Engineer: The target is TsaE, a tRNA threonylcarbamoyladenosine biosynthesis protein from the Patescibacteria group. Its site comprises a strand, the loop leading into it and a nearby helical patch. Our minibinder has 94 residues.

Target sequence: MDFSNNITTKKPEETARVGEELAHHLMNRGGAILCLYGQLGAGKTTFTQGFARGLGITTRLLSPTFIIVRRYQIPKNNFFLNHVDLYRLQTLPEMEGIGLPEIFSDCASYTVIEWAERLGELLPKNRIDVHFRTAQDDTHDIRIEGLV

Starting binder: MRRFTAGDASIEAEMFRNPDGFIALILRLTYRPSGSDEEAEVTVIVAVNSEDELKEAVDEAREFFGAVDSEDVLVLSDNFGDIYDYFLDLFRRR

Computed backbone of the complex, before any changes:
Amino acid sequence: MDFSNNITTKKPEETARVGEELAHHLMNRGGAILCLYGQLGAGKTTFTQGFARGLGITTRLLSPTFIIVRRYQIPKNNFFLNHVDLYRLQTLPEMEGIGLPEIFSDCASYTVIEWAERLGELLPKNRIDVHFRTAQDDTHDIRIEGLV
Amino acid sequence: MRRFTAGDASIEAEMFRNPDGFIALILRLTYRPSGSDEEAEVTVIVAVNSEDELKEAVDEAREFFGAVDSEDVLVLSDNFGDIYDYFLDLFRRR
């Protein structure tokens, strides 16, 4: 898959595959932080499910109301997947209080952050930005920046 | 902090009170996946603003852990009322 161009998806399965292939691309690179941006329903959670699957995590992701961090050990290695959803949080003290800076500094993890717009000054400098948009024909556009 | 166990599975349950009013419930599951020699770890952090949200928030965490492929975790999931009672007691205590 060519990640240097805008990616258009027509079905949730295609959006999940983008996430899965990005995980495969990143697996041998010592961790990553993915910051996801976009409106509700633009494909962020579906993408994250595919990314998790690409790391070997088959747990089904629900759209939780109260869970803000889910941390999974990746099978057969010492790395972790951190799934962070900032929808409920508003302030930097709230985000620091749940240990986000510590999560961002963990070199042995892949971190996926939904609603990364909320991070403000906590936004990590070494990151991959993933922008989701719903197009006029109800397809979804995915743009990935910061991938080396 | 309180630990709840069944066989090879355990949940460490902890509450953190943020000075700004929200409360974090931290649940760290350690278990042995089916067919594995090695332990796995899953951590969930849940944010609640009031006691009124506690039951739904704990139920959400229970459903999340119930999706893990482990008989011992299913036993913990069936006994999640003890975890709820612990958090409820902490909520009301002070």

Analyst: The structures and binding effects are all predictions, so experiments might show something different. Binder strand 4 pairs with the target backbone between F66 and Q73, while binder helix 1 lies over the target's P64 to I67 loop.

Engineer: The binder's V42, on strand 4, rests against target Y72. What happens to predicted binding with V42L?

Analyst: It improves, and the swap enters the working design. L42 still touches Y72, and its extra carbon probably fills the space beside the ring better.

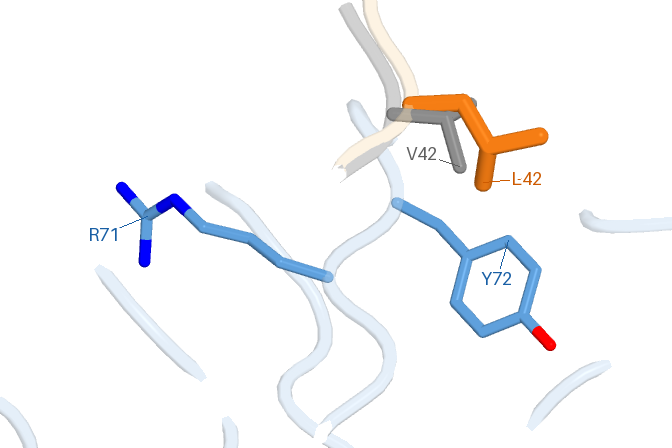
V42L near target R71 and Y72, with the old side chain gray, the new one orange and target residues blue. The close-ups each come from a single predicted structure, whose polar contacts are dashed; the text counts only contacts that most of the models share.

Engineer: Next door, T43 lies against target R71 and pairs with its backbone. Is T43V expected to increase affinity?

Analyst: No, a decrease is expected, so T43 stays. Valine keeps those contacts, though binder E41 loses touch with target F80. Threonine's hydroxyl may suit the polar surroundings of arginine better than a methyl does.

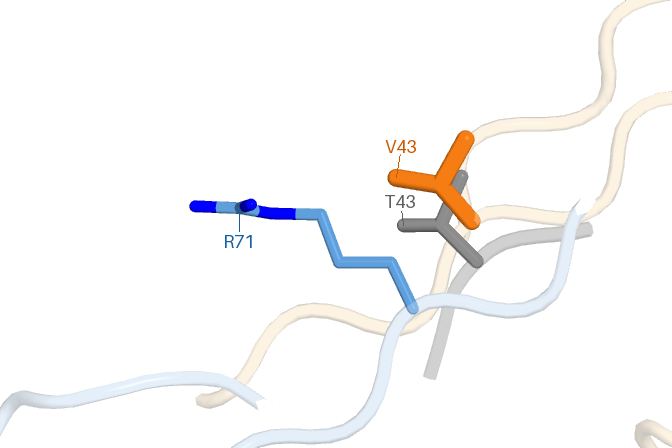
T43V beside target R71.

Engineer: N18, in a binder loop, only grazes target P93 and G97. Say whether N18H raises predicted binding.

Analyst: It doesn't; binding is flat in the model, and N18 remains. Histidine settles against G97, but apparently adds little.

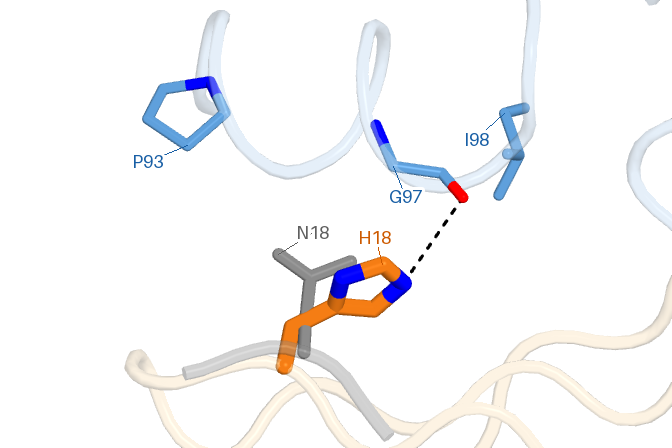
N18H with target P93, G97 and I98.

Engineer: V44, on binder strand 4, contacts target I67. What does the model give if we go with V44R?

Analyst: Much weaker predicted binding, so the swap is dropped. Arginine touches I67 but also meets target R70, and the positive charges probably repel. Binder E41 also loses its hydrogen bonds to target Q73, and binder E60 its contact with target P64.

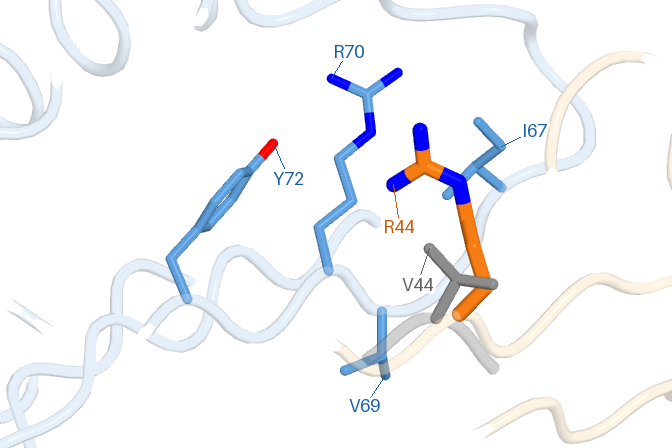
V44R among target I67, V69, R70 and Y72.

Engineer: The binder's loop residue F22 touches target L89, E94 and I98. Should we expect higher affinity from F22P?

Analyst: Yes, an increase is expected, and P22 joins L42 in the working design. Proline keeps only the E94 contact, while binder A24 takes over from I45 against target I98. A smaller, more rigid residue may help the loop sit against the helical patch.

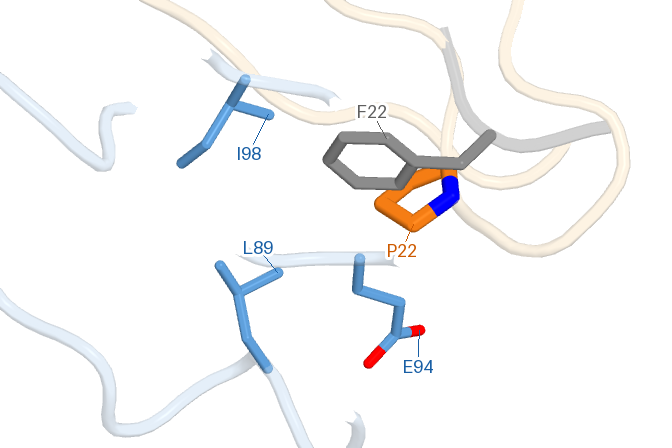
F22P with target L89, E94 and I98.

Engineer: A57, on binder helix 1, sits against target F66. Tell me whether A57M raises computed binding.

Analyst: It doesn't; computed binding falls sharply, so A57 stays. Methionine still touches F66, but binder A47 loses its backbone bond to that residue. Binder E60 gains a hydrogen bond to target T65 while losing hold of I67. The longer side chain probably displaces the target loop.

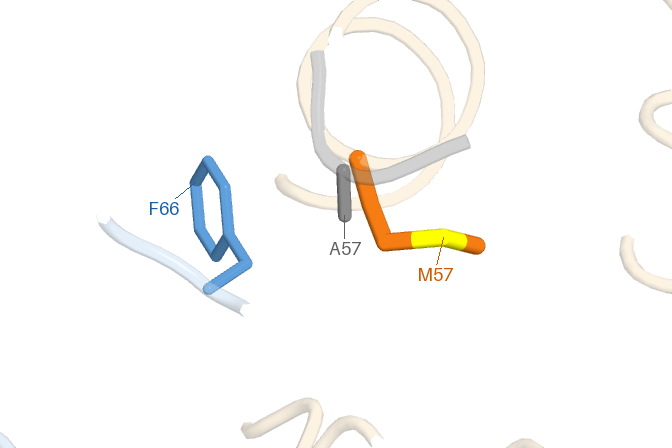
A57M beside target F66.

Engineer: On binder strand 4, E41 bonds through its backbone to target Q73 and leans on F80. How does predicted binding respond to E41K?

Analyst: It gets weaker, and E41 is kept. The Q73 bonds survive, but the F80 contact goes. Elsewhere, binder P22 reaches target L89 and binder A24 leaves target I98. The lost packing or the reversed charge could be responsible.

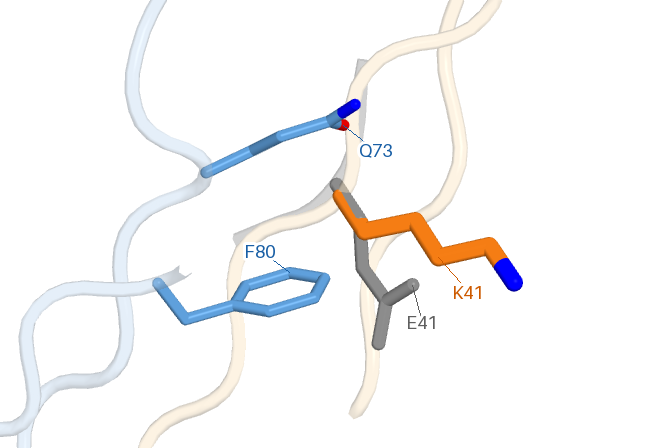
E41K with target Q73 and F80.

Engineer: E60, on binder helix 1, nestles against target P64 through I67 and hydrogen-bonds to the backbone of T65, F66 and I67. Is E60I expected to increase affinity?

Analyst: No, a large decrease is expected, so E60 stays. Isoleucine touches P64, F66 and I67, but its side chain cannot hydrogen-bond, which is the likely cost. Among other shifts, binder E41 loses its backbone pairing with target Q73.

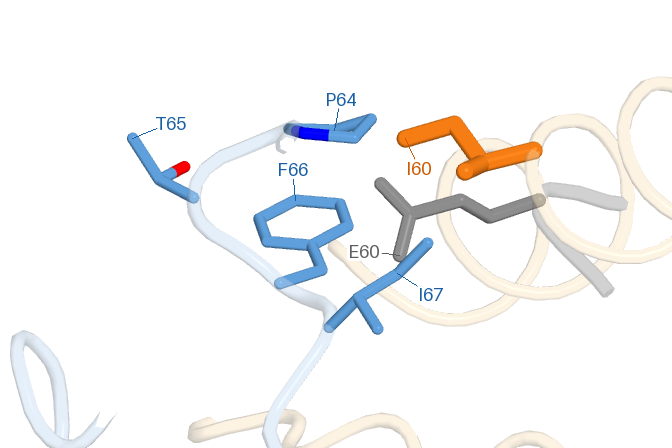
E60I against target P64, T65, F66 and I67.

Engineer: Starting from that same glutamate against the target loop, say whether E60H raises modelled binding.

Analyst: It doesn't; it lowers it greatly in the model and is set aside. Histidine touches only P64 and F66, with no bonds to their backbone. Polarity alone seems a poor substitute for a carboxylate, which can accept hydrogen bonds from a run of backbone NH groups.

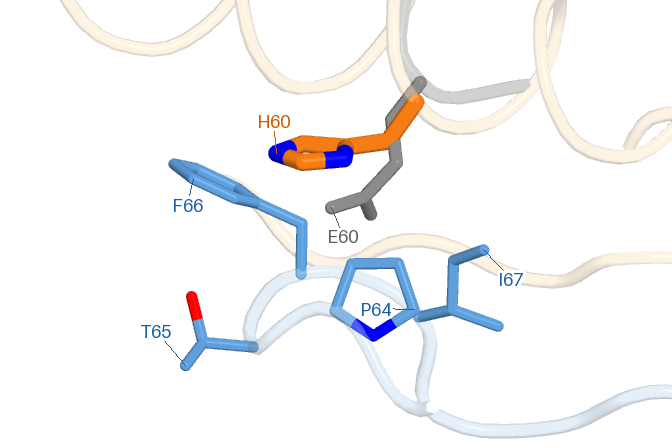
E60H against target P64, T65, F66 and I67.

Engineer: In this round the binder's loop residue N18 rests on target G97. What happens to predicted binding with N18V?

Analyst: Nothing really; it's roughly unchanged, and N18 stays. Valine also touches G97. Binder A24 and T43 lose their packing on target I98 and R71, respectively, with little apparent cost.

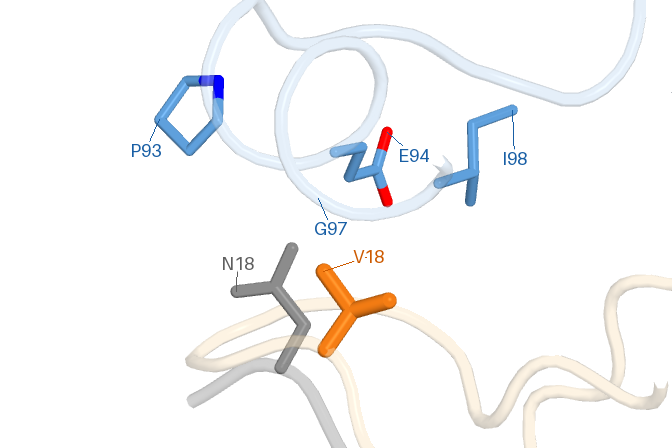
N18V near target P93, E94, G97 and I98.

Engineer: Back at binder E60, which bonds to the target loop's backbone, is E60F expected to strengthen binding?

Analyst: No, a steep drop is expected, and glutamate remains. The ring contacts target P64, F66, I67 and R70 but supplies no hydrogen bonds. Its bulk may also disturb its neighbours, since binder E53 comes off target F66 and binder F64 off target I67.

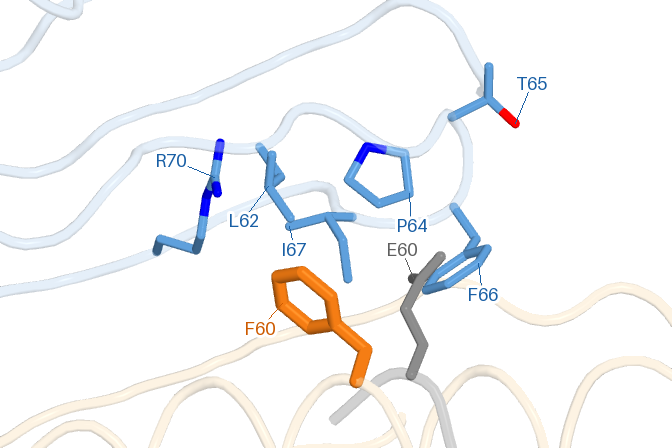
E60F with target L62, P64 through I67, and R70.

Engineer: That F64, on binder helix 1, lies against target I67, R70 and Y72. Does F64Y raise predicted binding?

Analyst: It doesn't; it lowers it substantially, so F64 stays. Tyrosine keeps those partners and even hydrogen-bonds to Y72, so the contacts don't explain the loss. Perhaps burying the hydroxyl costs more than the bond returns.

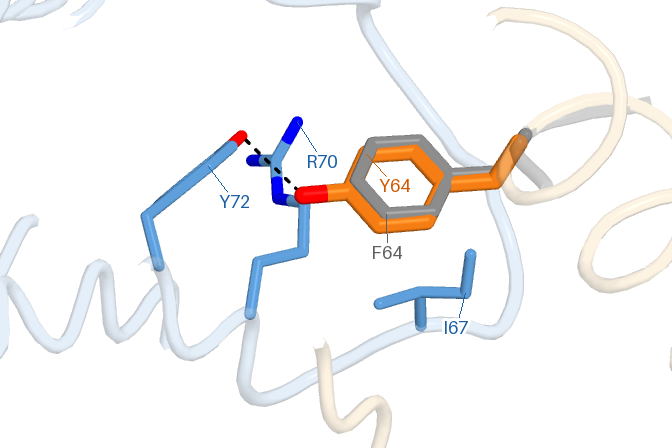
F64Y among target I67, R70 and Y72.

Engineer: Return to binder A57, facing target F66. What is predicted if we go with A57R?

Analyst: Far weaker binding in the model, and alanine is retained. The binder can't be placed reliably, so there are no new contacts to interpret. As with methionine, there is probably too little room.

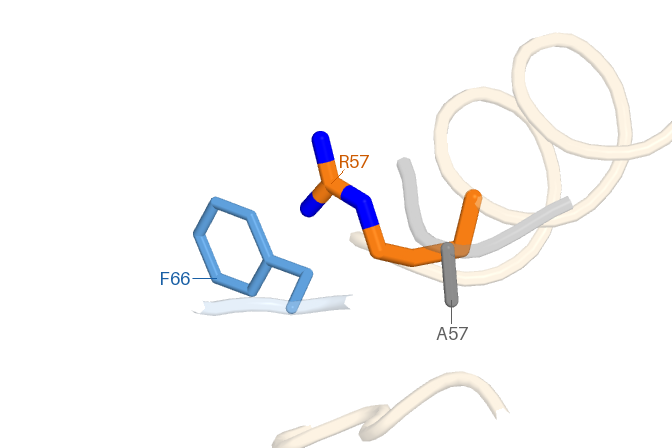
A57R with target F66.

Engineer: E53, on the same binder helix, touches target F66 and forms a salt bridge with R88. Is E53F expected to increase affinity?

Analyst: No, a large decrease is expected, so E53 stays. Phenylalanine still meets F66, but the salt bridge disappears, and aromatic contact apparently cannot replace it.

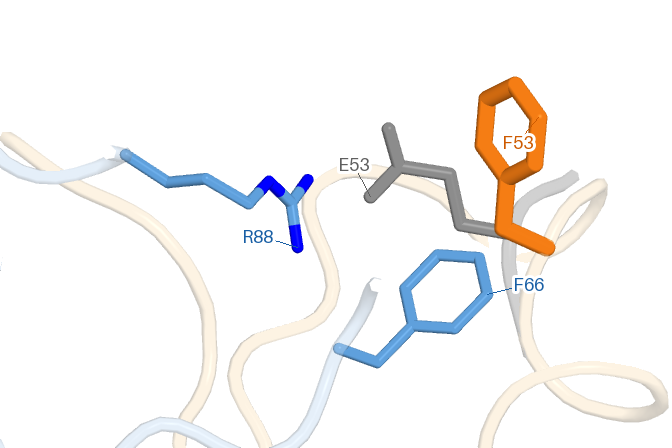
E53F beside target F66 and R88.

Engineer: A40, on binder strand 4, just brushes target Q73. Say whether A40S raises predicted binding.

Analyst: It does, and S40 enters the working design. Serine still hardly reaches Q73, so local contacts don't explain the gain. Farther away, binder N18 gains a hydrogen bond to the backbone of target G97, which may contribute.

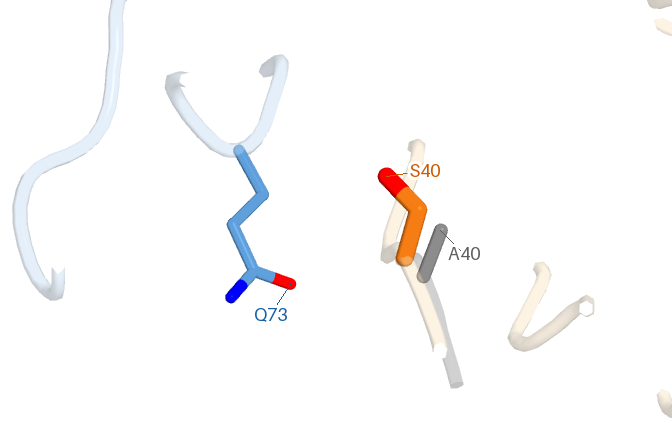
A40S near target Q73.

Engineer: Which design comes out best overall?

Analyst: The one carrying V42L, F22P and A40S. It is predicted to bind far better than the start, with a confidently modelled interface.

Final binder: MRRFTAGDASIEAEMFRNPDGPIALILRLTYRPSGSDEESELTVIVAVNSEDELKEAVDEAREFFGAVDSEDVLVLSDNFGDIYDYFLDLFRRR

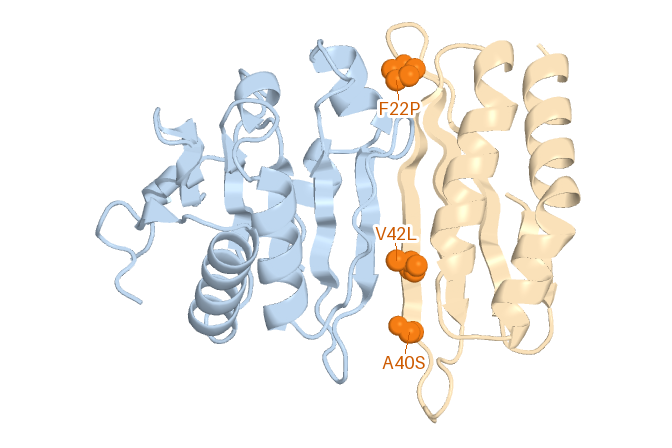
The final complex, with the target pale blue, the binder pale orange and the side chains changed by V42L, F22P and A40S as orange spheres.

Engineer: So what does this target want from a binder?

Analyst: The predictions favor a strand that pairs with the target backbone through binder positions 41, 43, 45 and 47. Along it, they prefer leucine at 42 against target Y72 and valine at 44 against target I67, with glutamate at 41 and threonine at 43.

On the binder helix, they favor a carboxylate at 60 for the target loop's backbone, another at 53 for target R88, a small residue at 57 against target F66, and phenylalanine at 64. Toward the edges, proline at 22 and serine at 40 help, while position 18 tolerates histidine or valine.

They argue against positive charge at binder 41 or 44, long side chains at 57, a hydroxyl on the ring at 64, and trading either glutamate at 53 or 60 for hydrophobic bulk.